The target was a DUF2505 domain-containing protein from Nocardiaceae.

Target sequence: MPKSFHFDIEFKYPIDDVHRTLTDPSYWKVRLGDLYATSDIEVGDGSIEVSVSEEIDSASLPNLVAKVAPSRLGLTRVDHWGPLSGGKAAGSVTGIAHGLPIRIETTLDLTAAESCTRLVVDGTAEVKMPIIGGQIEKLLKKTVEDLLGRDRDAVESFLA

Starting minibinder sequence: MTEEEYKALSSAEQREVRRNADLLKIYGRLADYGEEQGLSEEEFKKIALLALQIAIFLESLFGL

Every gain, loss and neutral result described here, like every structure, was computed rather than measured.

## Proline at 50

The first candidate carried p.Leu50Pro, and computed binding went up. In the binder's third helix, leucine had rested against target Met129, Pro130 and Ile132, whereas proline only grazed Met129. Reduced contact did not explain the gain, particularly as proline often strains a helix. This candidate became the incumbent, the design on which the next swap was made.

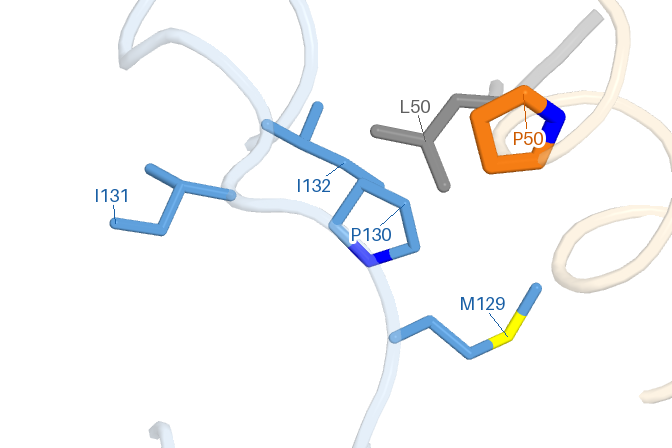
The binder swap p.Leu50Pro, with the old side chain in gray, the new one in orange, and target Met129, Pro130, Ile131 and Ile132 in blue. In every panel, a dashed line is a polar contact in that particular model; the text counts only contacts that most of the models share.

## Methionine at 11

With p.Ser11Met, the modelled interaction stayed about as strong. Serine, in the binder's second helix, had hydrogen-bonded to the backbone of target Asp34. Methionine lay against target Gly33 instead, and binder Ala12 lost its packing against Asp34. The changes may have roughly cancelled, and the incumbent stayed.

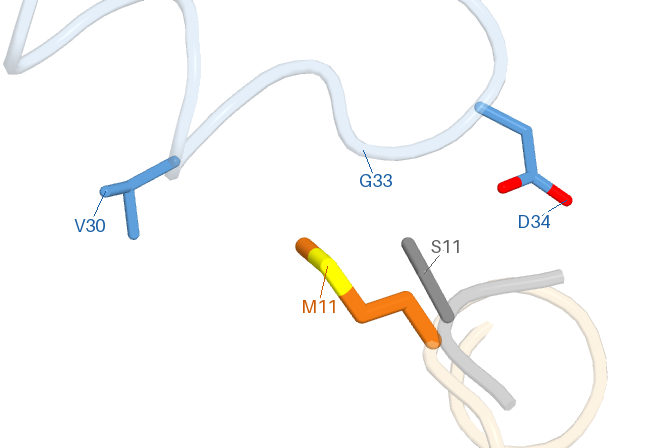
The swap p.Ser11Met beside target Val30, Gly33 and Asp34.

## Leucine at 20

The swap p.Asn20Leu was predicted to weaken binding. Both side chains met target Pro62, but other second-helix contacts disappeared: binder Ala12, Arg19 and Leu24 no longer packed against target Asp34, Leu61 and Pro62, respectively. The branched, nonpolar leucine may have altered how the helix sat on the target. Asparagine was retained.

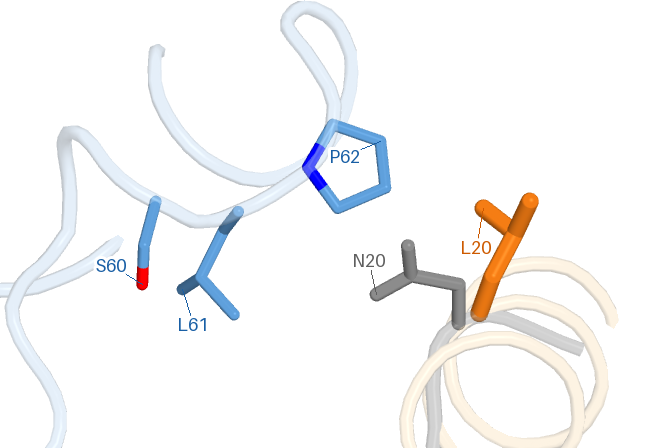
The swap p.Asn20Leu with target Ser60, Leu61 and Pro62.

## Asparagine at 37

Computed binding hardly moved with p.Gln37Asn. Neither amide made a lasting target contact from this second-helix position, so shortening the side chain presumably had little to disturb. The incumbent was unchanged.

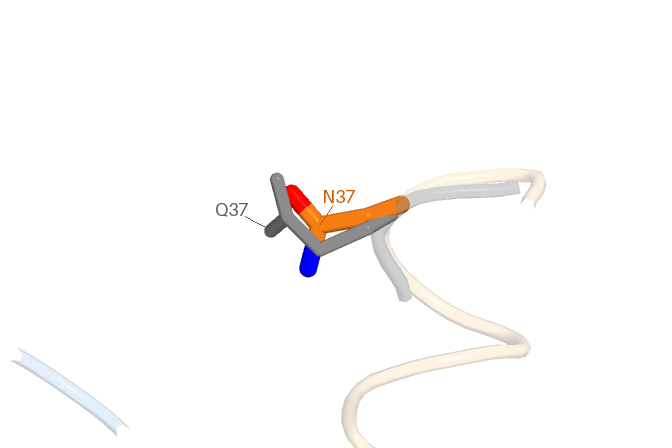
The swap p.Gln37Asn, with no target residue near enough to be drawn.

## Tryptophan at 19

Next came p.Arg19Trp, a predicted loss. From the second helix, arginine had formed a salt bridge with target Glu54 while lying against Ile56 and Leu61. Tryptophan kept only the Ile56 contact, its neutral ring having no charge to offer the glutamate. Binder Arg15 picked up a salt bridge to Glu54, apparently without making up the difference, and Arg19 stayed.

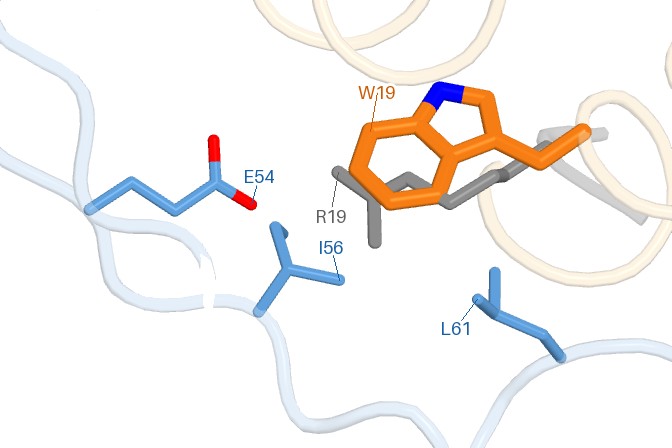
The swap p.Arg19Trp near target Glu54, Ile56 and Leu61.

## Tryptophan at 33

The candidate with p.Tyr33Trp was predicted to bind about as well as the incumbent. Either aromatic ring reached from the second helix to target Gln135 and Ile136. The larger one found no additional partner and was not carried forward.

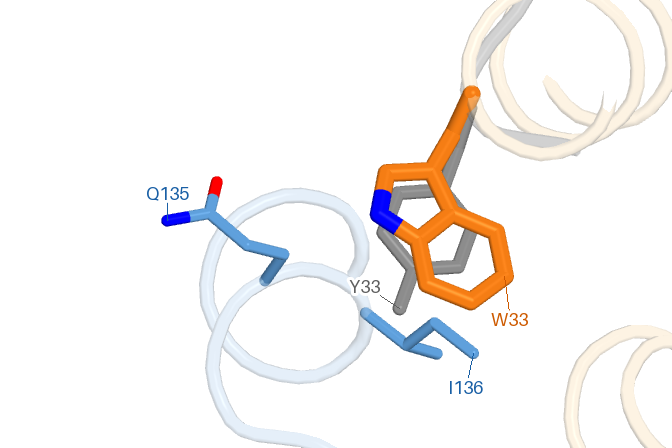
The swap p.Tyr33Trp alongside target Gln135 and Ile136.

## Alanine at 16

The swap p.Glu16Ala was predicted to be harmless. This second-helix glutamate had only brushed target Ser60, and alanine had no persistent partner. Binder Ala12 also lost its packing against target Asp34, at no evident cost. The incumbent kept glutamate.

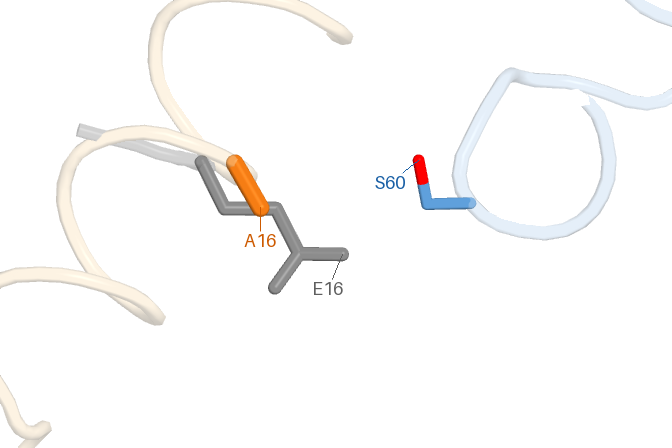
The swap p.Glu16Ala with target Ser60.

## Methionine at 30

For p.Leu30Met, the prediction was essentially no change. Leucine, in the second helix, had touched target Ile136 and Leu139, while methionine touched just Ile136. One nonpolar side chain seemed able to stand in for another on this hydrophobic patch, and the incumbent remained.

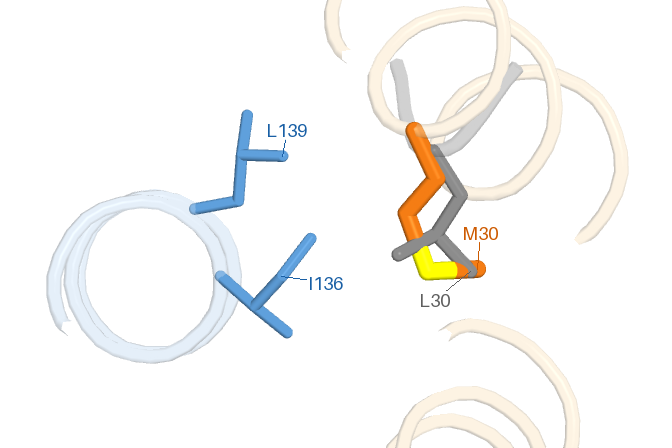
The swap p.Leu30Met beside target Ile136 and Leu139.

## Isoleucine at 59

The swap p.Glu59Ile brought a large predicted gain. Glutamate, in the third helix, had made only glancing contact with target Leu147 and Arg150. Isoleucine settled against target Thr143 and Leu147, whose methyl groups probably suited a hydrocarbon better than a carboxylate that is costly to remove from water.

The second helix changed too. Binder Ser11 gained a hydrogen bond to target Asp34, and binder Arg15 gained a salt bridge to Asp34 and contact with target Leu35, although binder Arg19 lost target Leu61. Some of the benefit may therefore have arisen away from the swap itself. This candidate, carrying Pro50 and Ile59, became the incumbent.

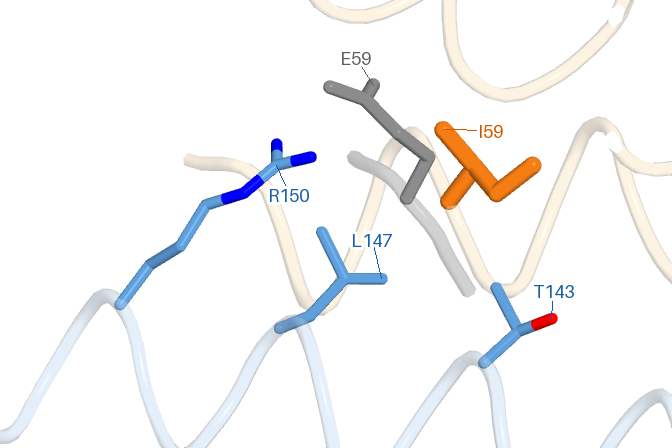
The swap p.Glu59Ile with target Thr143, Leu147 and Arg150.

## Serine at 52

Computed binding held steady with p.Leu52Ser. In the incumbent, this third-helix leucine only skimmed target Val65 and Val68, and serine still skimmed Val68, so there was probably little packing to lose. Binder Ile54 and Phe57 also let go of target Ile132 and Gly95, respectively. The swap was not kept.

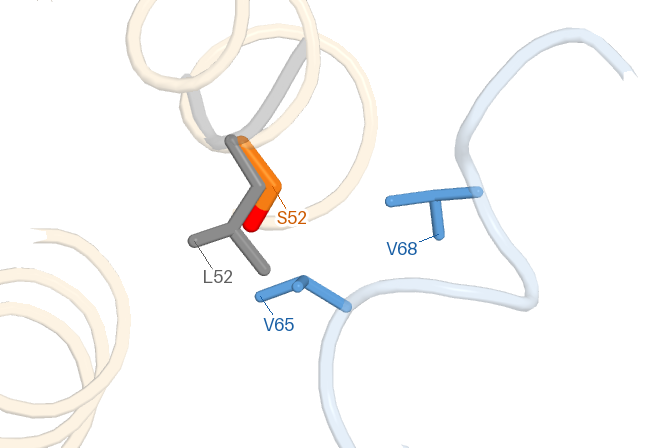
The swap p.Leu52Ser near target Val65 and Val68.

## Serine at 62

The candidate p.Phe62Ser showed neither a predicted gain nor a loss. Near the end of the third helix, phenylalanine had nestled among target Ile104, Val144, Leu147 and Leu148, of which serine reached only Leu147. Elsewhere, binder Pro50, Phe57 and Leu64 gained contacts, while binder Ile54, Ile56 and Leu58 lost some. These shifts did not clearly explain why removing the ring mattered so little. The incumbent retained phenylalanine.

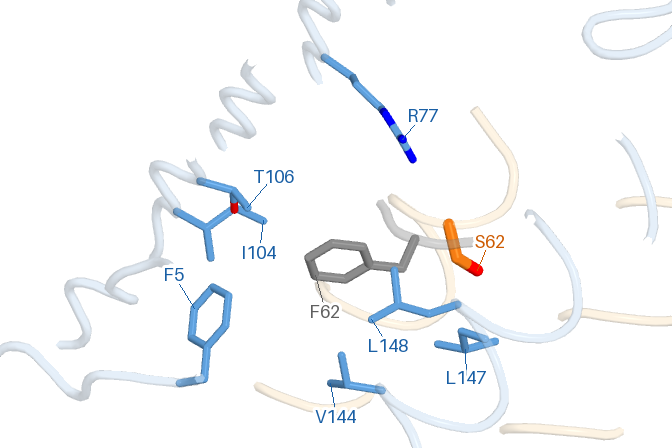
The swap p.Phe62Ser among target residues including Ile104, Val144, Leu147 and Leu148.

## Asparagine at 15

The modelled interaction got weaker with p.Arg15Asn. This second-helix arginine had formed salt bridges with target Asp34 and Glu54 and leaned on Leu35. The short, neutral asparagine held no stable contact. Binder Arg19 also traded its Glu54 salt bridge and Ile56 contact for target Ser60 and Leu61. Losing the charge pairs was a likely cause, and arginine stayed.

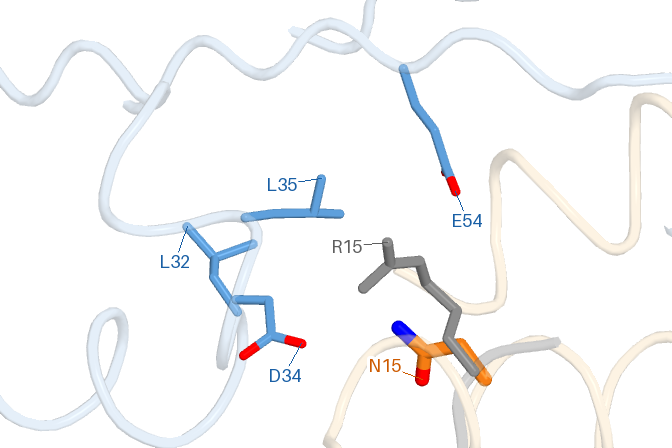
The swap p.Arg15Asn with target Leu32, Asp34, Leu35 and Glu54.

## Valine at 15

At the same position, p.Arg15Val was also predicted to be harmful. Valine kept none of arginine's contacts, and binder Arg19 again left target Glu54 for Ser60 and Leu61. Since a polar and a nonpolar replacement both fell short, this acidic patch appeared to favor arginine's reach and positive charge. The incumbent stood.

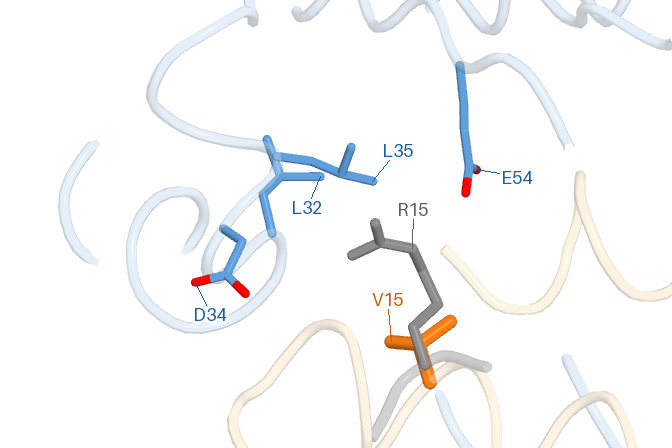
The swap p.Arg15Val with target Leu32, Asp34, Leu35 and Glu54.

## Threonine at 16

The swap p.Glu16Thr left computed binding about where it was. Threonine, like glutamate, lightly touched target Ser60, while binder Ile54 and Ile56 lost contact with target Ile132 and Leu61, respectively. Together with the alanine result, this suggested a tolerant position at the rim of the interface. Glutamate remained.

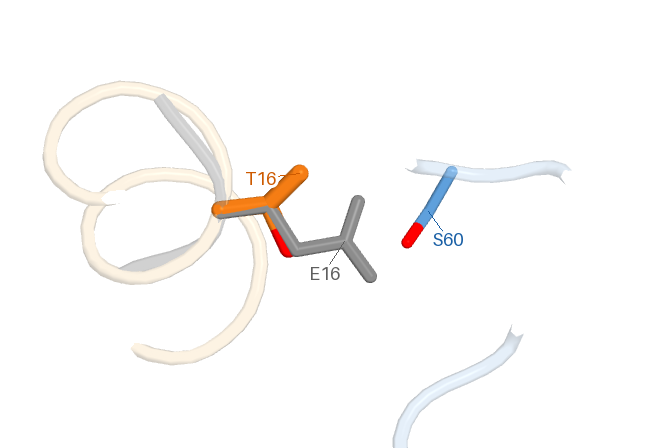
The swap p.Glu16Thr beside target Ser60.

## Tryptophan at 55

With p.Ala55Trp, computed binding went down. Alanine, in the third helix, had scarcely reached target Leu140, whereas tryptophan pressed against Ile136, Leu139 and Leu140. Binder Leu64 also gained contact with target Glu54. However, binder Ile47 lost target Ile136, and binder Pro50 and Ile54 both lost target Ile132. The bulky ring may have acted as a wedge, making its own contacts at its neighbors' expense. Alanine was kept.

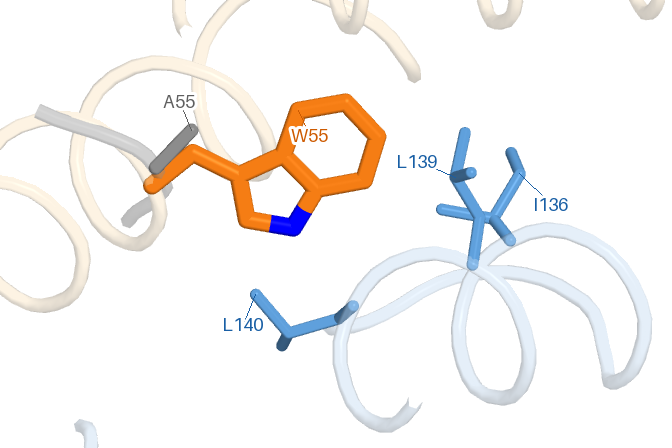
The swap p.Ala55Trp alongside target Ile136, Leu139 and Leu140.

## Phenylalanine at 26

The swap p.Ile26Phe was predicted to strengthen binding. From the second helix, isoleucine had contacted target Leu139 and Thr143. Phenylalanine lay against Leu139 and Leu140, and binder Arg29 gained a salt bridge to target Asp146, a pairing also present in the starting design. The broad ring plausibly fitted the leucines better, and the charge pair may have helped. Phe26 joined Pro50 and Ile59 in the new incumbent.

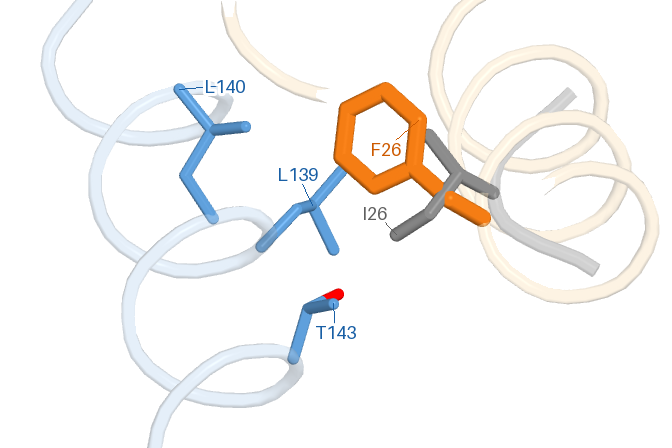
The swap p.Ile26Phe with target Leu139, Leu140 and Thr143.

## Leucine at 47

The predicted effect of p.Ile47Leu was neutral. Both isomers rested on target Ile136 from the third helix, suggesting that the position of the branch mattered little. The incumbent kept isoleucine.

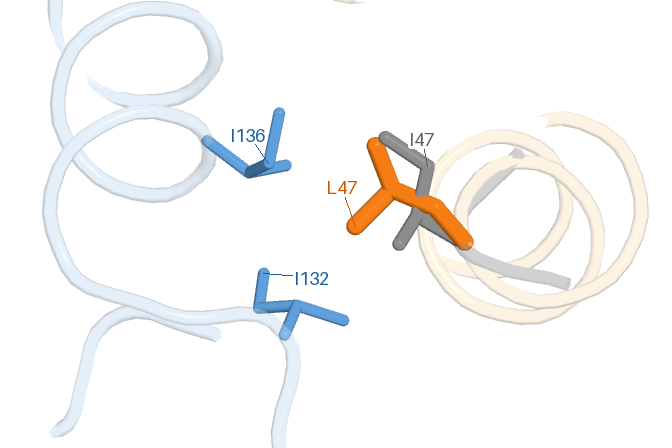
The swap p.Ile47Leu near target Ile132 and Ile136.

## The resulting design

The best candidate overall carried p.Ile26Phe/p.Leu50Pro/p.Glu59Ile. It represented a large predicted gain over the starting design, and its interface was modelled with confidence.

Final sequence: MTEEEYKALSSAEQREVRRNADLLKFYGRLADYGEEQGLSEEEFKKIALPALQIAIFLISLFGL

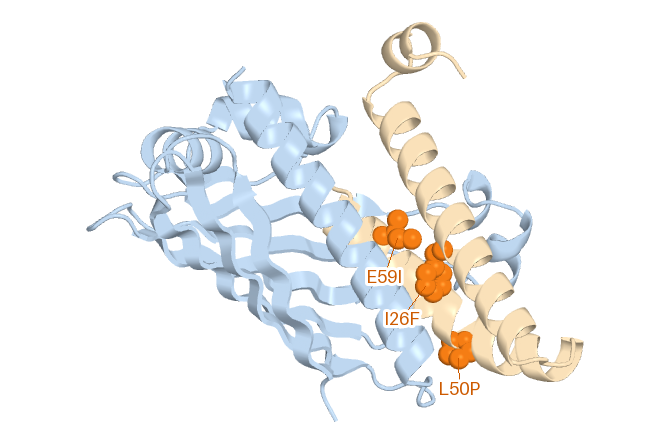
The whole final complex, with the target in pale blue, the binder in pale orange and the side chains of p.Ile26Phe/p.Leu50Pro/p.Glu59Ile as orange spheres.

## What the target wanted

The predictions favored well-fitted nonpolar side chains against the target helix bearing Leu139, Leu140, Thr143 and Leu147. Isoleucine in place of glutamate at binder position 59 made the largest difference, and phenylalanine at 26 added to it. Proline was preferred to leucine at 50, for reasons the contacts left open. Binder Ile54, Ile56, Phe57, Leu58 and Leu61 supplied much of the remaining hydrophobic contact, although none was swapped to test its importance.

At target Asp34 and Glu54, the predictions favored long, positive side chains, with arginine at both binder positions 15 and 19. Nearby, binder Asn20 was preferred to leucine, and in the final model it hydrogen-bonded to the backbone of target Ser60.

Binder positions 11, 16, 30, 33, 37, 47, 52 and 62 tolerated the replacements tried, without benefit. The changes to avoid, according to the predictions, were removing either of those arginines, placing leucine at 20, and crowding position 55 with a side chain as large as tryptophan.